A nanobody against a DUF222 domain protein, one edit at a time

The target is a DUF222 domain-containing protein from the bacterial family Geodermatophilaceae; DUF marks a domain of unknown function. The chain shown may be only one domain of it.

Target sequence: MTTLPADLLPEIDRRITAAHSALGTARTGFTEYPTGEALTECETAEATLNELLELRFALTRGVGGAHSRALARARAA

The binder is a nanobody of 117 residues, numbered sequentially along the chain. Its three variable loops, CDR1, CDR2 and CDR3, sit on a framework that also reaches the target.

Starting sequence: QVQLQESGGGLVQAGGSLRLSCKASGIISDDDMLTWYRQAPGKERELVALIIPGDLTATVDSVKGRFTISRDNVQNTVYLEMNNLKPEDTAVYYCNALIESTGRSYWGQGTQVTVSS

The site is mostly helical. Target residues Leu8, Ile12, Leu52, Leu55 and Leu59 offer a greasy surface, and charged Asp7, Glu11, Arg15, Glu41 and Glu51 lie among them. In the starting design, CDR1 and CDR2 mostly cover the leucines, while CDR3 reaches Arg15, Glu41 and Glu51. Every effect described here rests on how a structure prediction model rates the interface, so structures and outcomes alike are computed, not measured. Whether any of these designs really binds is unknown. Each variant is compared with the working design, the best so far.

The first variant carries Met33Phe in CDR1 and Ala58Ile in CDR2. With both in place, predicted binding falls sharply, and the working design stays as it is. Before the edits, Met33 lies against the target's Arg15 and Leu52, and Ala58 against its Met1. Afterwards the model settles on no reliable placement, so the contacts cannot say which edit does the harm.

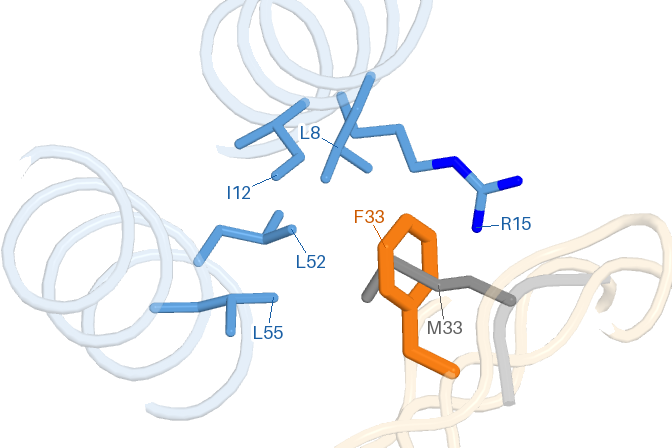
Met33Phe, with the old side chain gray, the new one orange and target residues Leu8, Ile12, Arg15, Leu52 and Leu55 blue. In every panel, a dashed line is a polar contact in that particular model; a bond that most other predictions lack is treated as absent in the text.

The second variant pairs Leu56Phe in CDR2 with Gly103Asp in CDR3. Against the working design its predicted binding is about equivalent, so neither edit is carried forward. Phe56 keeps Leu56's contact with the target's Asp7 but loses Leu8, while Asp103 gains one with Ala18. Elsewhere, Met33 trades Arg15 and Leu52 for Ile12 and Leu55. Gains and losses may simply offset each other.

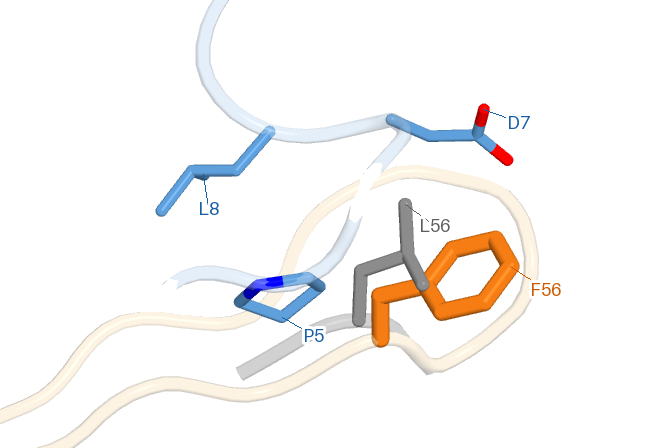
Leu56Phe beside target residues Pro5, Asp7 and Leu8.

The third variant carries Ala58Leu in CDR2 and Gly103Ala in CDR3. It is predicted to bind better than the working design and replaces it. Ala58 touches only the target's Met1; Leu58 instead reaches Thr2, Leu4 and Leu8. Residue 103, previously just near Thr48, now rests on Ala18. The added greasy surface probably helps, though the pair does not show how much each edit gives.

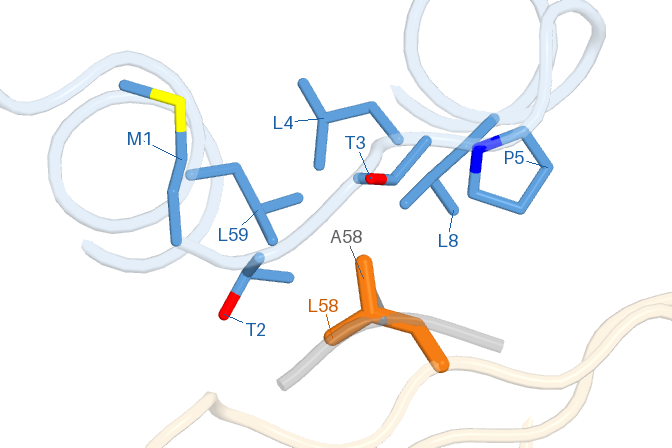
Ala58Leu beside target residues Met1, Thr2, Thr3, Leu4, Pro5, Leu8 and Leu59.

The fourth variant makes one edit, Met33Ile in CDR1. On this prediction it would make binding far weaker, and the edit is dropped. In the working design Met33 touches the target's Ile12, Arg15 and Leu55; with Ile33 no dependable pose emerges. Isoleucine is shorter and stiffer than methionine, so a long, flexible side chain may be what this spot needs.

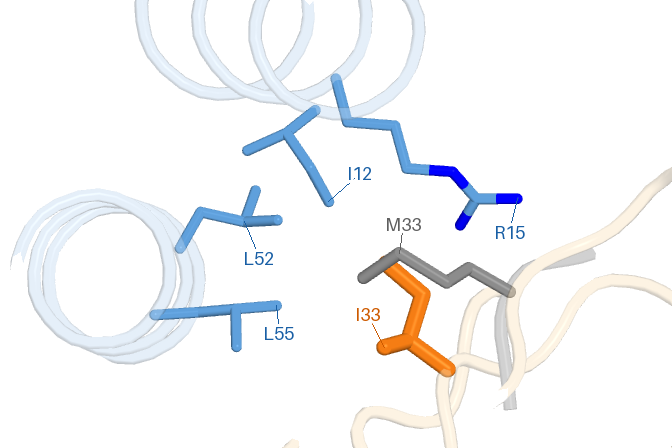
Met33Ile beside target residues Ile12, Arg15, Leu52 and Leu55.

The fifth variant combines Asp31Tyr in CDR1 with Glu100Tyr in CDR3. The model output is badly impaired binding to the target, and the working design stands. Asp31 hydrogen-bonds to the target's Arg15 through its backbone, and Glu100 sits close to the same arginine. No trustworthy pose remains to show what changes. Both edits remove a negative charge from the neighborhood of a positive one, which may contribute.

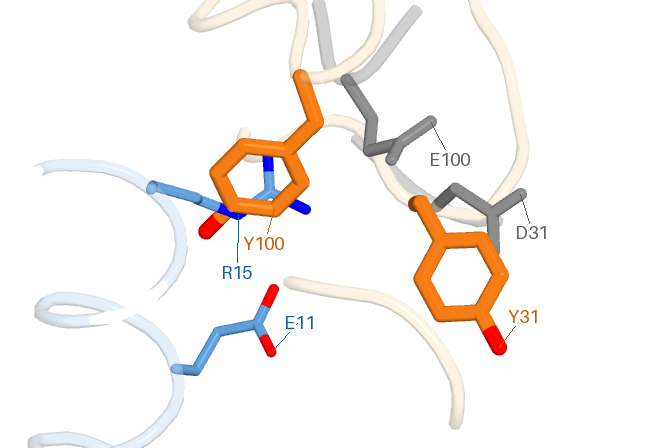
Asp31Tyr and Glu100Tyr laid onto the earlier design's pose, beside target residues Glu11 and Arg15.

The sixth variant carries Leu58Ala in CDR2 and Leu98Asp in CDR3. With these in place, predicted binding drops steeply, and both are set aside. Ala58 loses Leu58's contacts with the target's Thr2 and Leu4 and only grazes Thr3 and Leu8. Asp98 gains a salt bridge and a backbone hydrogen bond to Arg15 but gives up Leu52. The new charge pair apparently does not repay the lost greasy contact, though the two edits cannot be separated.

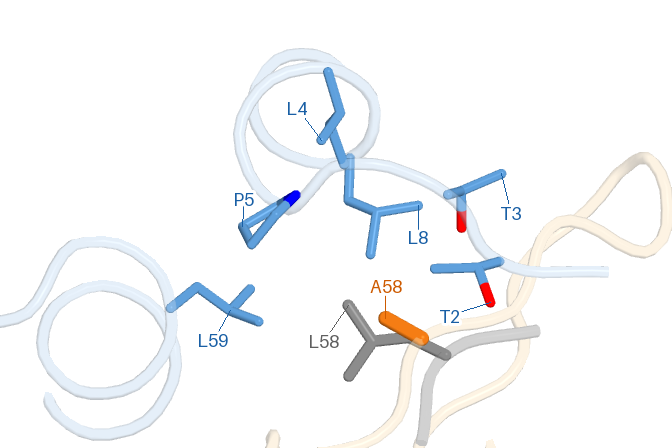
Leu58Ala beside target residues Thr2, Thr3, Leu4, Pro5, Leu8 and Leu59.

The seventh variant joins Leu56Lys in CDR2 to Asn96Glu in CDR3. Against the working design its predicted binding is much weaker, so the design is unchanged. Lys56 leaves the target's Asp7 for Thr3 and forms no salt bridge. Glu96 lies close to the target's Glu51, where Asn96 had only a slight contact. Repulsion between these like charges may be part of the cost.

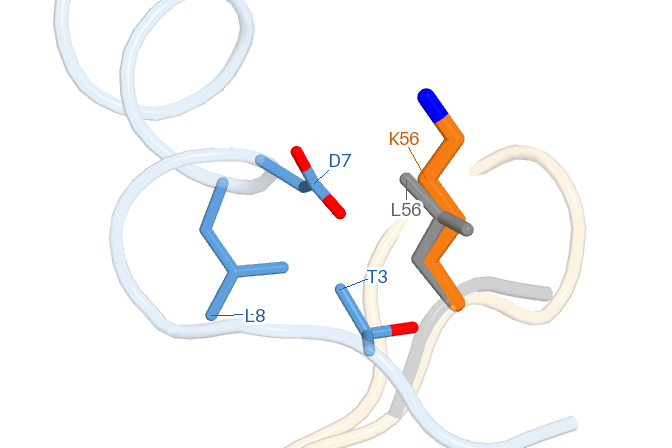
Leu56Lys, with the old binder laid onto the new pose, beside target residues Thr3, Asp7 and Leu8.

The eighth variant carries Leu56Ile in CDR2 and Leu98Asn in CDR3. It is predicted to bind better than the working design and takes its place. Ile56 touches the target's Pro5 as well as Asp7. Asn98 gives up Leu52 but hydrogen-bonds to Arg15 through both backbone and side chain. A polar side chain can suit a charged arginine, but the pair leaves open which edit matters.

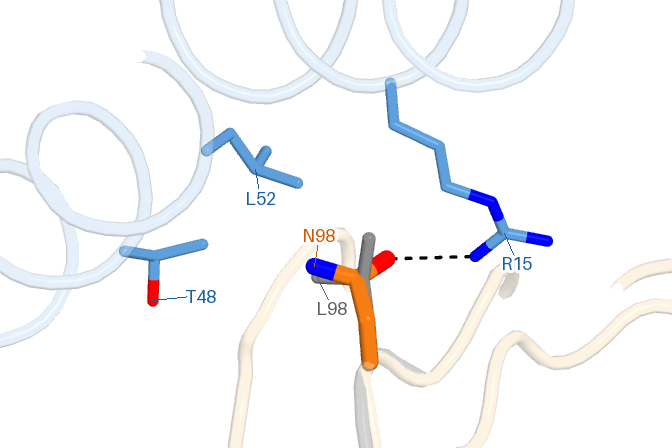
Leu98Asn beside target residues Arg15, Thr48 and Leu52.

The ninth variant pairs Ile56Trp in CDR2 with Ile99Leu in CDR3. On this prediction the pair would make binding far weaker, and it is not kept. Trp56 adds a hydrogen bond to the target's Asp7 but loses Pro5. Nearby, Leu50 loses Leu55 and Leu58 loses Leu8, while residue 99 stays at the edge of Arg15 as before. The bulky tryptophan may disturb its greasy neighbors.

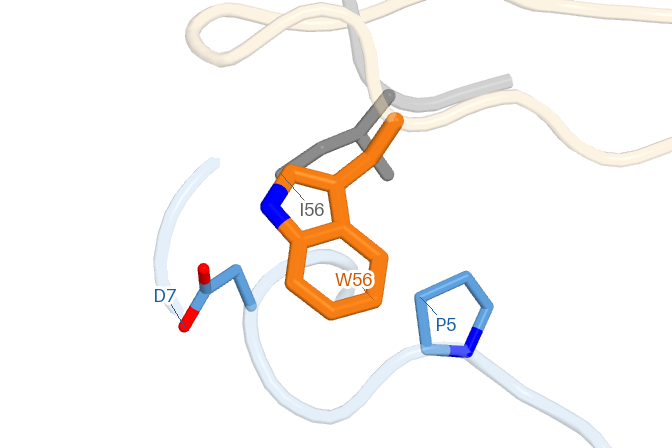
Ile56Trp beside target residues Pro5 and Asp7.

The tenth variant makes the single edit Asp32Glu in CDR1. The model output is essentially unaltered binding to the target, so the working design stays. Residue 32 has only a marginal contact with the target's Arg15 before and after. The edit keeps the negative charge and adds little length, which fits the small effect.

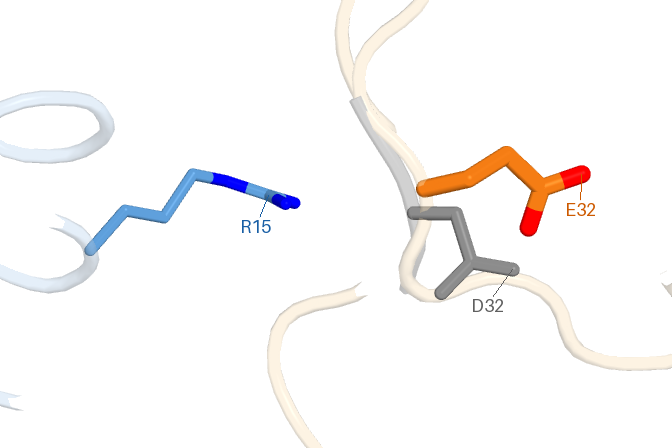
Asp32Glu beside target residue Arg15.

The eleventh variant carries Ile52Met and Pro53Tyr, neighbors in CDR2. With both in place, predicted binding falls a long way, and neither is adopted. Ile52 touches the target's Asp7, Leu8 and Glu11, and Pro53 also meets Glu11. The model offers no firm pose for the replacements. The larger tyrosine may not fit here, but the edits are not tested apart.

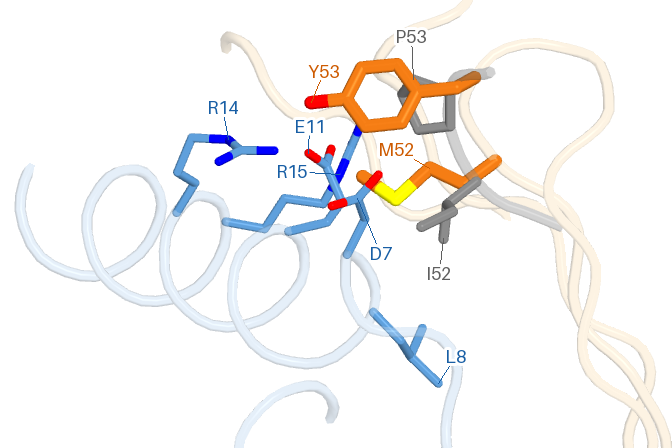
Ile52Met and Pro53Tyr laid onto the earlier design's pose, beside target residues Asp7, Leu8, Glu11, Arg14 and Arg15.

The twelfth variant makes one edit, Asn98Leu in CDR3. Against the working design its predicted binding is about equivalent, so Asn98 stays. Leu98 keeps the backbone hydrogen bond to the target's Arg15 and swaps the side-chain one for contact with Arg15 and Leu52. Polar and greasy contacts seem to trade evenly here, which hints that Leu56Ile brought much of the eighth variant's gain.

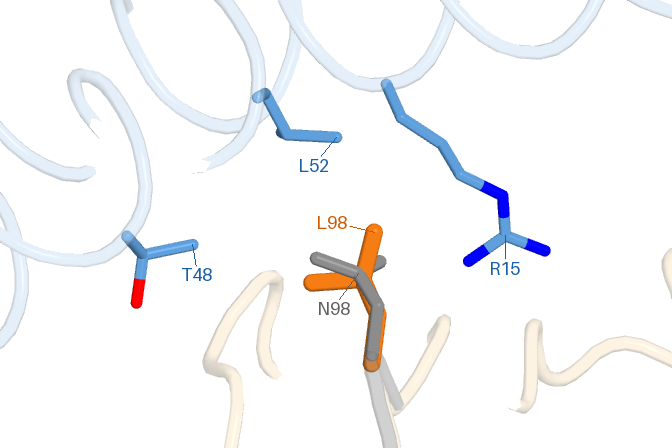
Asn98Leu beside target residues Arg15, Thr48 and Leu52.

The thirteenth variant has the single edit Leu50Phe in CDR2. It is predicted to bind far worse than the working design, which is retained. Leu50 sits against the target's Leu8 and Leu55, and no reliable pose survives the change. Phenylalanine is also greasy, so its larger, rigid ring is the likelier problem.

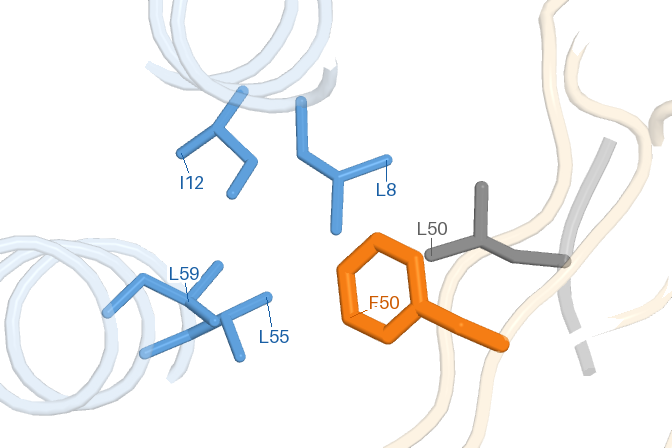
Leu50Phe beside target residues Leu8, Ile12, Leu55 and Leu59.

The fourteenth variant makes one edit, Pro53Leu in CDR2. On this prediction it would make binding much weaker, and Pro53 remains. Leu53 still touches the target's Glu11, but the whole pose shifts and Ile52 loses Asp7 and Leu8. Proline stiffens a backbone, so replacing it may let the loop move.

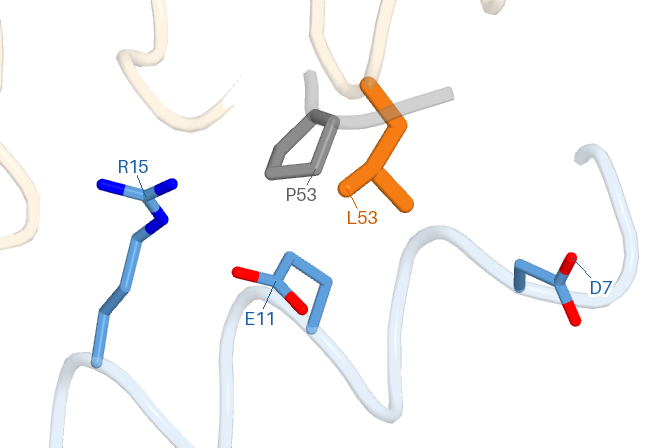
Pro53Leu beside target residues Asp7, Glu11 and Arg15.

The fifteenth variant combines Pro53Lys in CDR2 with Asn98Gln in CDR3. The model output is impaired binding to the target, and the working design holds. Lys53 still meets the target's Glu11 but also comes close to Arg14, a like charge. Gln98 keeps a side-chain hydrogen bond to Arg15 and loses the backbone one. Ile52 again loses Asp7 and Leu8. Repulsion from Arg14 may contribute, but the edits are not separated.

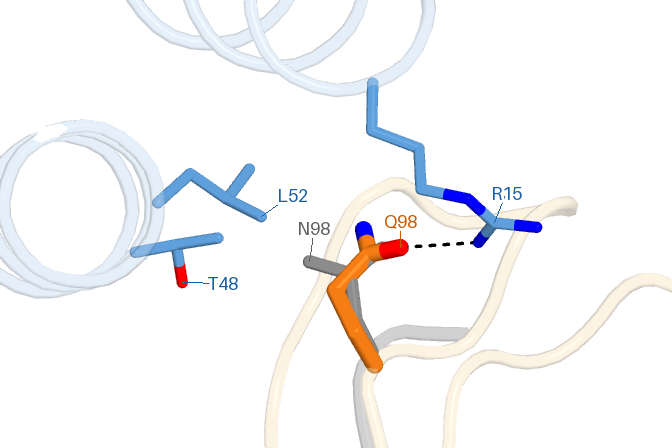
Asn98Gln beside target residues Arg15, Thr48 and Leu52.

The sixteenth variant carries Asn98Leu and Ala103Gly, both in CDR3. With these in place, predicted binding falls, and neither is kept. Leu98 touches the target's Arg15 and Leu52 without the backbone hydrogen bond, and Gly103 loses Ala18. Since Asn98Leu alone is about neutral, the loss points toward Ala103Gly, perhaps through the missing methyl group.

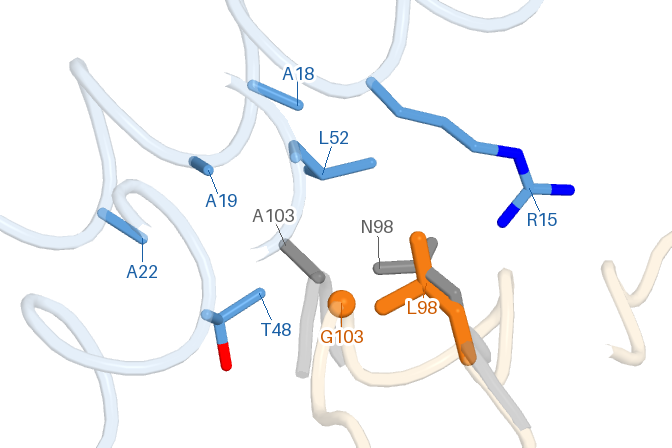
Asn98Leu and Ala103Gly beside target residues Arg15, Ala18, Ala19, Ala22, Thr48 and Leu52.

The seventeenth variant makes the single edit Ser105Asn in CDR3. Against the working design its predicted binding is stronger, and it becomes the new working design. Asn105 keeps the backbone hydrogen bond to the target's Thr48 and the side-chain one to Glu51, and adds contact with Thr48. The larger polar side chain probably covers more of the target without giving up either bond.

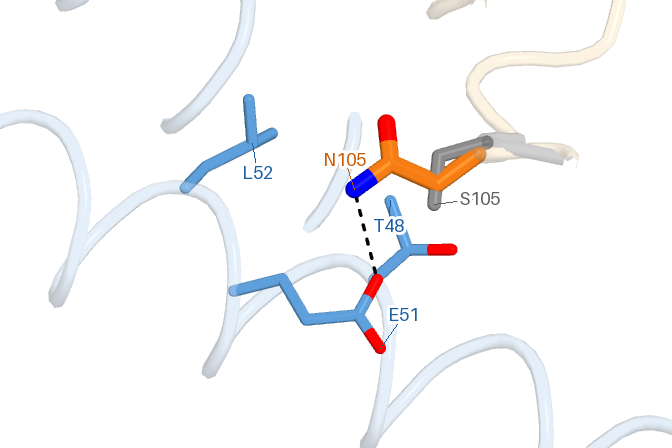
Ser105Asn beside target residues Thr48, Glu51 and Leu52.

This last variant is the best overall, and its predicted binding is far stronger than the starting design's. It carries Leu56Ile, Ala58Leu, Leu98Asn, Gly103Ala and Ser105Asn.

Final sequence: QVQLQESGGGLVQAGGSLRLSCKASGIISDDDMLTWYRQAPGKERELVALIIPGDITLTVDSVKGRFTISRDNVQNTVYLEMNNLKPEDTAVYYCNANIESTARNYWGQGTQVTVSS

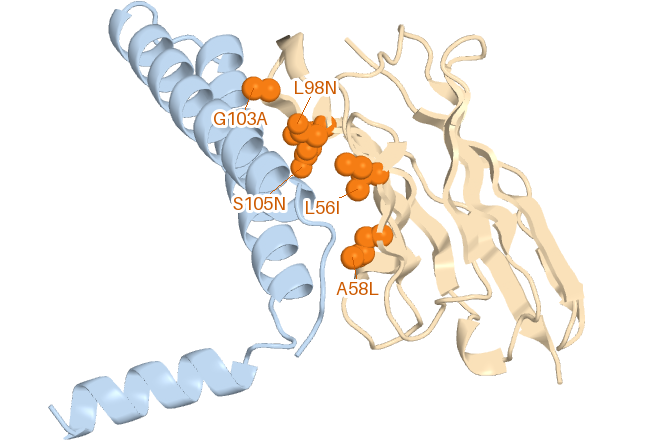
The final complex, with the target pale blue, the binder pale orange and the side chains that differ from the start shown as orange spheres.

What this target wants, as far as the predictions go, is a closely fitted greasy patch framed by polar contacts. On the binder, they favor methionine at 33 and leucine at 50, facing the target's leucines and Ile12; isoleucine at 33 and phenylalanine at 50 each fail alone. They favor keeping Pro53, since all three replacements lose, two of them alongside other edits. At 56 isoleucine looks best and tryptophan or lysine poor, while at 58 leucine looks better than alanine, though these positions were only ever changed in pairs.

In CDR3, the predictions favor asparagine at 105, near Thr48 and Glu51, and a small alanine at 103, against Ala18. Position 98, by Arg15, accepts asparagine or leucine about equally. Arg104 pairs with the target's Glu41, and Trp107 meets Glu51, but neither was varied. It seems wise to avoid bulk in the CDR2 patch, and to avoid placing negative charge near Glu51 or positive charge near Arg14, though those charge warnings come from paired edits and remain tentative.